A protein surface where a strand runs beside a helix poses a mixed chemical problem: backbone groups, charged side chains and nonpolar carbon lie close together, and a binder must repay the cost of stripping water from each polar group it buries. The target here, a DRBM domain-containing protein from Rhizoctonia solani, presents such a surface to a nanobody. All structures and outcomes described are computed predictions, untested by experiment.

The target sequence is: MSSTNTTTYRLNPGGDPDDRFDWSEAFETWQQRRRVHVNWTFNPVPASNNWSATVVLAGRTITGEGATKKKAKNNAVMNIERASILS

The starting nanobody is: QVQLVQSGGGLVQAGGSLRLSCAASVRTFSKYNMGWYRQAPGKQRELVADIFSNNGKIYADSGKGRFTISRDNAKNTVYLQMNRLKPEDTAVYYCHASNYARPSAEAWGQGTQVTVSS

Backbone model:
């Protein structure tokens, strides 16, 4: 049960999620402040030119896809934000 | 307003498989984030899996390696493939839709009972 008293942390407070925001930088800042280390894995998406970026965080496996590893990672971080799982 | 119609639940023996479907009544389905949640009696509704408009996914650890979320944007449909089902997976499963650009477009499906017998 996720009935903690903590408030959800926002990587992009007050802003609209889009691909112009530096999601990776914001996530690294959150990791440093929270003393969290995560491991990213990257795999090609079968039958496409896309990459899949994967991270395990807060009891969940999160993925993002993109034409480059960097874009795939940024999309995964955007999905973390949209899921409201950071604290 | 988005309407979600679910199908595919039922009774299955432990170790079996089920595929849940959820069809959305919306022209811009490809812009929606879709998900599956579940609620067992006396428990809080919990995330099972999300699939985002960018095809990124989130899986809860409870179904790790057994559950797969997918979407077919041409059919406005999201699926949850559930394999190697356990009695602990027994719950009402709910489809969920959201669109960050249109927060009022959030919607829930009617719920589908999944019962896994030992």
């Amino acid at each position: 049960m996720s009935s903690t008293n903590t408030t959800t942390y926002r990587l992009n407070p007050g802003g609209d999620p889009d691909d112009r925001f530096d999601w990776s930088e914001a996530f690294e800042t959150w990791q440093q402040r929270r003393r969290v280390h995560v491991n990213w894995t990257f795999n090609p998406v079968p039958a496409s030119n896309n990459w899949s970026a994967t991270v395990v965080l807060a009891g969940r496996t999160i993925t993002g896809e993109g034409a480059t590893k960097k874009k795939a990672k940024n999309n995964a971080v955007m999905n973390i934000e949209r899921a409201s799982i950071l604290s | 307003q988005v309407q979600l119609v679910q199908s595919g639940g039922g009774l299955v023996q432990a170790g079996g498989s089920l595929r849940l479907s959820c069809a959305a009544s919306v022209r811009t389905f490809s812009k929606y984030n879709m998900g599956w949640y579940r609620q067992a009696p006396g428990k809080q509704r919990e995330l099972v899996a999300d699939i985002f408009s960018n095809n990124g996914k989130i899986y809860a650890d409870s179904g790790k390696g057994r559950f797969t979320i997918s979407r077919d944007n041409a059919k406005n449909t999201v699926y949850l493939q559930m394999n190697r089902l356990k009695p602990e997976d027994t719950a009402v499963y709910y489809c969920h839709a959201s669109n960050y650009a249109r927060p009022s477009a959030e919607a829930w499906g009617q719920g589908t009972q999944v019962t896994v017998s030992s």

Residues are numbered sequentially along each chain, not by an antibody convention. At the outset, binder K57, Y59 and D61 form backbone hydrogen bonds with target T63, T61 and G59, while binder F52 rests against target N79 and R82 on the helix. Each trial modifies the working design, the best found so far.

When I58Q is introduced into the starting design, predicted binding improves. This CDR2 isoleucine lies against target R60 and I62; glutamine keeps the I62 contact and hydrogen-bonds to R60, while binder K57 gains a salt bridge to target E65. These polar contacts may account for the gain, and I58Q is carried forward.

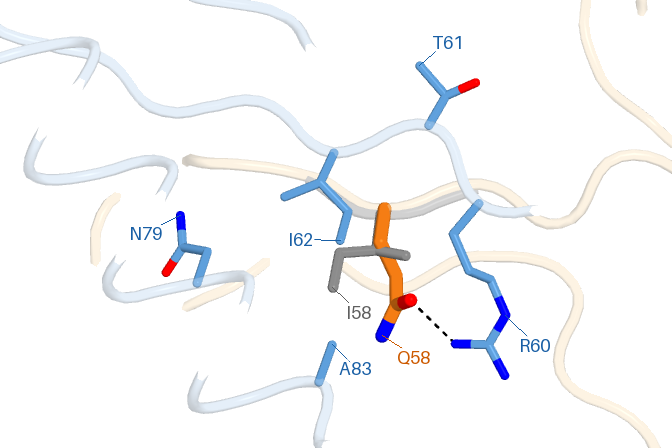
I58Q is shown near target R60 and I62, with the old side chain gray, the new one orange and target residues blue. The close-ups each come from a single predicted structure, whose polar contacts are dashed; the text counts only contacts that most of the models share.

Relative to the working design, F52I seems to disfavor the modelled complex strongly. The CDR2 phenylalanine lies against target N79 and R82, whereas the variant cannot be placed reliably. A shorter, β-branched side chain probably cannot replace the ring's flat face.

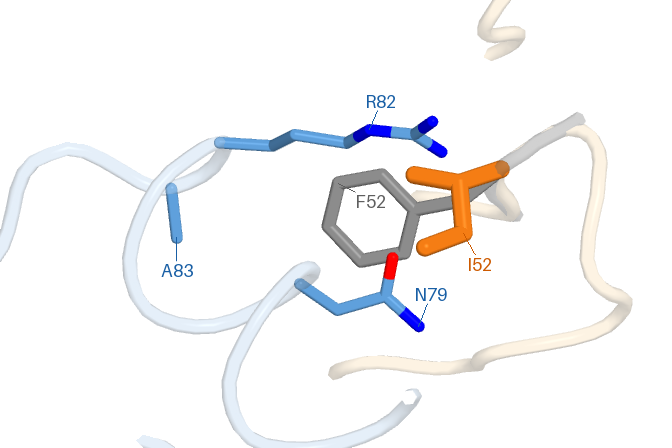
F52I is overlaid on the earlier pose, beside target N79, R82 and A83.

Upon A105D, the complex is predicted to form about as readily. Neither residue at this CDR3 position makes lasting contact with the target, so the new charge apparently has no partner. Alanine stays.

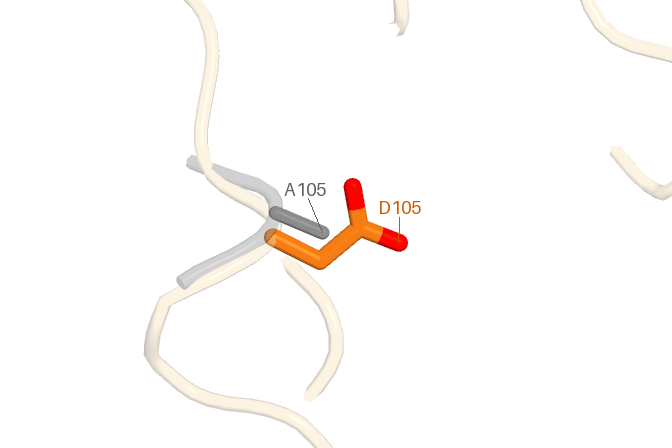
A105D is shown, with no target residue close enough to be drawn.

For the G56Q variant, the computed interface binds far worse. This CDR2 glycine only grazes target T63, G64 and N79, and glutamine leaves the binding mode uncertain. There may be no room for a side chain where strand meets helix.

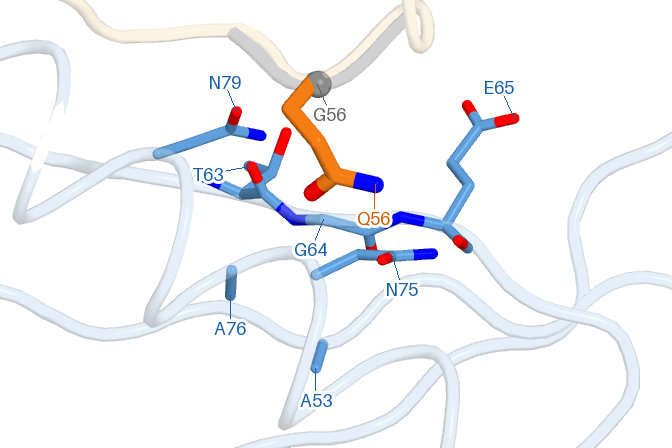
G56Q is overlaid on the earlier pose, near target T63, G64, N75 and N79.

In silico, G56L should sharply lower affinity. The glycine's light contacts again give way to an unresolved complex. Since nonpolar leucine fares like polar glutamine, bulk is a likelier cause than polarity.

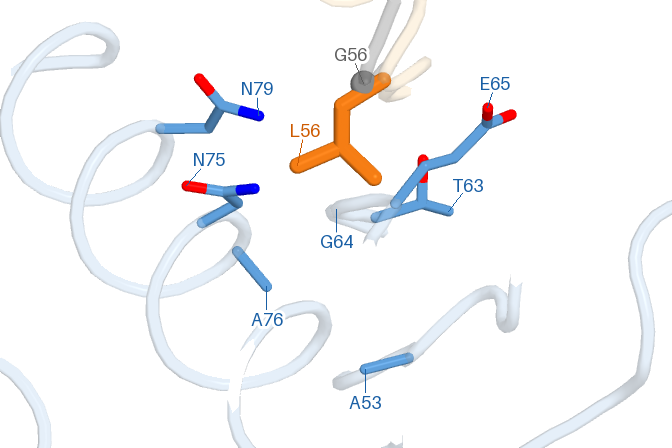
G56L is superimposed on the earlier pose, near target T63, G64, A76 and N79.

When N33F+Y59R is introduced, predicted binding weakens greatly. Binder N33, in CDR1, brushes target R82, and binder Y59, in CDR2, pairs through its backbone with target T61. Arginine could in principle keep that bond, but the variant has no dependable placement, and neither substitution can be singled out.

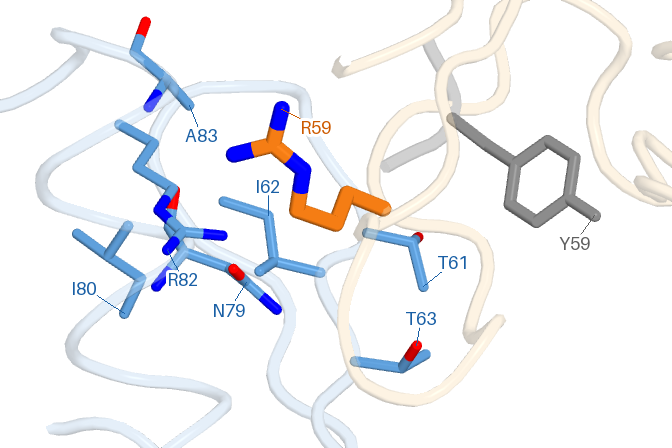
Y59R is overlaid on the earlier pose, near target T61, I62 and T63.

G56N seems to disfavor the predicted complex heavily. No trustworthy arrangement replaces the glycine's approach to the target strand and helix. Asparagine tolerates many backbone angles typical of glycine, so this result hints at crowding, without excluding loop strain.

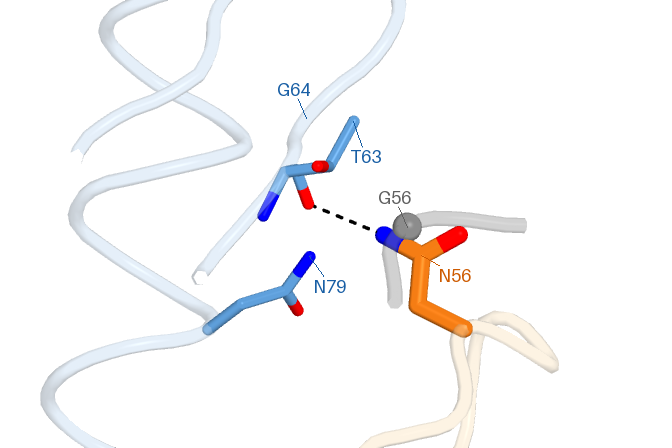
G56N is shown with target T63, G64 and N79.

Upon N33D, the modelled complex forms more readily. Where asparagine hardly reaches target R82, aspartate makes a salt bridge with it. The side chains are nearly identical in shape, which points to charge complementarity as the cause. N33D joins I58Q in the working design.

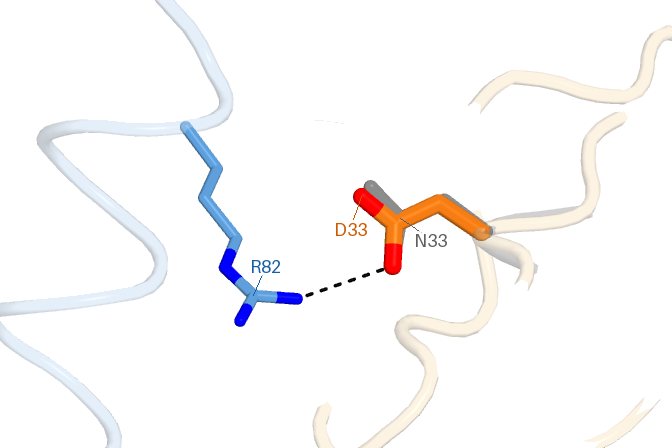
N33D is shown with target R82.

For G56A+Y100R, the interface is predicted to bind far worse. In the working design, Y100 of CDR3 hydrogen-bonds to target R10 and lies against target P17 and R82; the variant has no well-defined complex. Arginine might be repelled by those target arginines, or even a methyl group at binder position 56 might be too much.

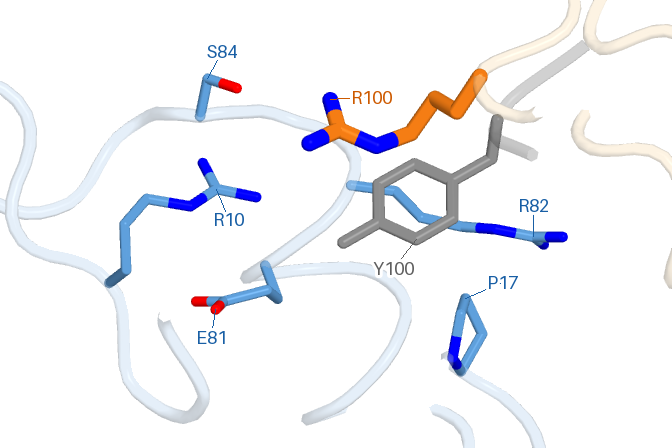
Y100R is shown near target R10, P17 and R82.

In silico, G56D+Y100F should greatly reduce affinity. Phenylalanine lacks the hydroxyl suited to bonding with target R10, and aspartate adds bulk and charge at the glycine site. The variant's position on the target is uncertain, and this trial cannot separate the two effects.

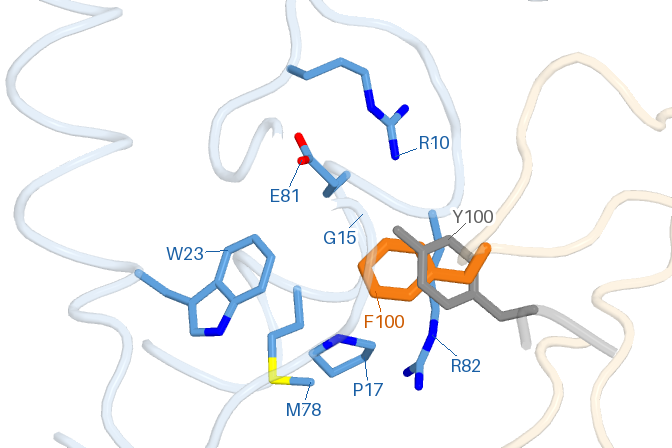
Y100F is shown near target R10, P17 and R82.

When Q58L+P103R is introduced, predicted binding improves. Leucine keeps contact with target R60 and I62 but gives up the hydrogen bond to R60, and CDR3 position 103 has no consistent target contact before or after. The salt bridge from binder K57 to target E65 and the bond from binder Y100 to target R10 also disappear, so the contacts do not explain the gain. Glutamine's polar interactions are evidently dispensable here; it and leucine may share an advantage over isoleucine in lacking a β-branch. Both substitutions are kept, with the credit unassigned.

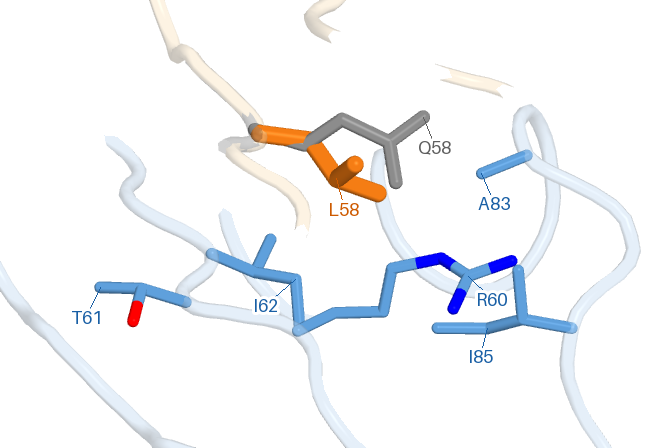
Q58L is shown near target R60, I62 and I85.

Relative to this new working design, F52Y+Y100E seems to disfavor the computed complex. Binder F52 now contacts target N79, R82 and A83, and tyrosine loses A83. Glutamate replaces the packing of binder Y100 against target R82 with a salt bridge, while framework L47 loses touch with target R60. The new ion pair does not secure a net gain, although either substitution could cause the decline.

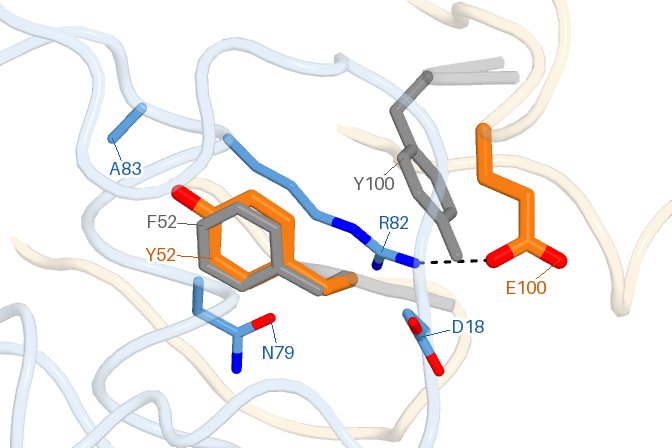
F52Y+Y100E is shown near target N79, R82 and A83.

Upon G56D, the complex is predicted to form far less readily. The glycine's slight contacts are lost to an indeterminate binding mode. Aspartate is thus damaging by itself, and the earlier G56D+Y100F result says little about phenylalanine.

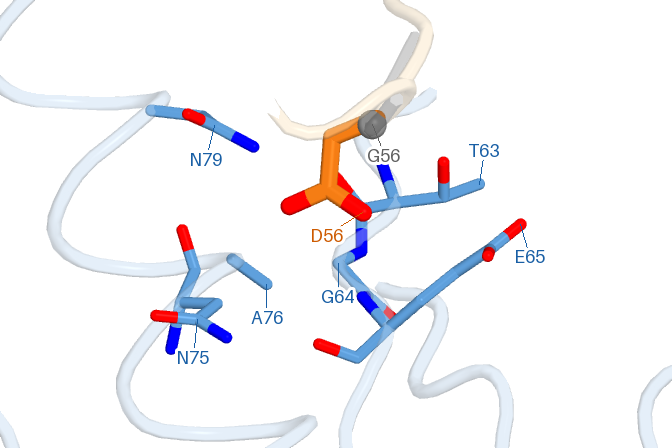
G56D is overlaid on the earlier pose, near target T63, G64, E65 and N79.

For the F52M variant, the modelled interface binds much worse. Methionine retains target N79 but loses R82 and A83, and binder L47 parts from target R60. Together with F52I, this suggests that the helix needs an aromatic face and that hydrophobicity alone is insufficient.

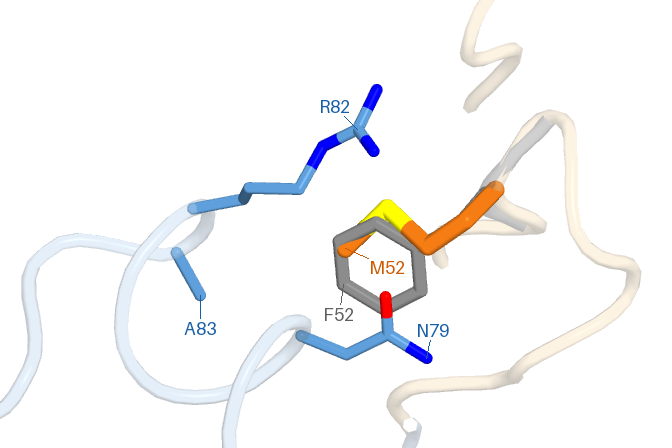
F52M is shown with target N79, R82 and A83.

In silico, D33L+S53G should lower affinity steeply. Leucine merely skims target R82, losing the salt bridge, and glycine removes the hydrogen bond from binder S53, in CDR2, to the same arginine. The backbone bond between binder D61 and target G59 also goes. Depriving R82 of these polar partners plausibly explains the loss, though their shares are unknown.

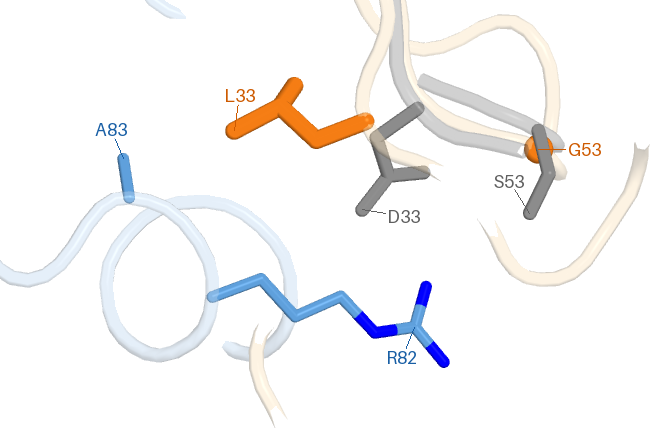
D33L+S53G is shown with target R82 and A83.

When G56L is introduced into the current working design, predicted binding again weakens greatly. The glycine's approach to target T63, G64 and N79 gives way to no credible arrangement, so gains elsewhere have apparently not relaxed this constraint.

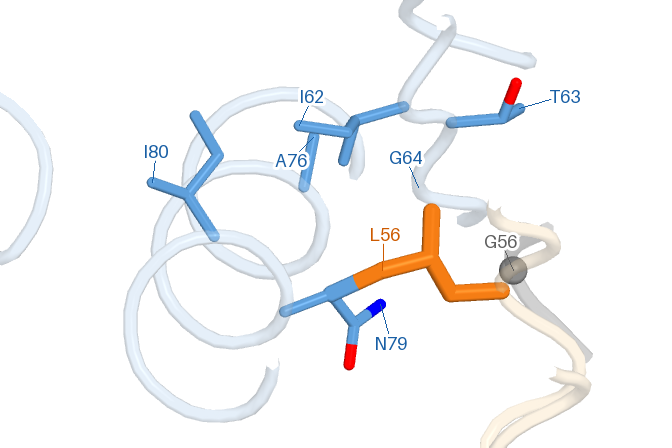
G56L is superimposed on the earlier pose, near target T63, G64 and N79.

The best design overall carries N33D+I58L+P103R relative to the start. It is predicted to bind far better, with a confidently modelled interface.

Its sequence is: QVQLVQSGGGLVQAGGSLRLSCAASVRTFSKYDMGWYRQAPGKQRELVADIFSNNGKLYADSGKGRFTISRDNAKNTVYLQMNRLKPEDTAVYYCHASNYARRSAEAWGQGTQVTVSS

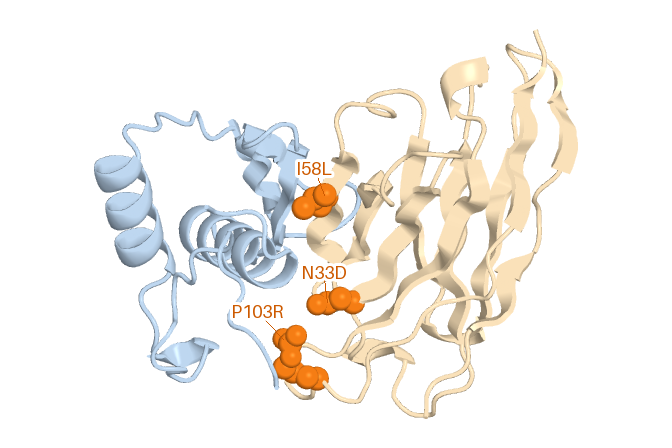
The final complex is shown with the target pale blue, the binder pale orange and side chains that differ from the start as orange spheres.

For this target, the predictions favor a binder that pairs its backbone with the strand through K57, Y59 and D61 while surrounding the helix's R82. That arginine is best served by aspartate at binder position 33 and phenylalanine at 52, with binder S53 supplying a hydrogen bond and Y100 further packing. Binder N54 and N55 hydrogen-bond to target N79 and E65, although neither has been varied. Near target R60 and I62, binder position 58 accepts glutamine or leucine, and framework L47 adds contact with R60. Binder position 56 should remain glycine, since every variant replacing it fares far worse. The predictions also argue against aliphatic replacements for binder F52 and against removing the polar partners of target R82.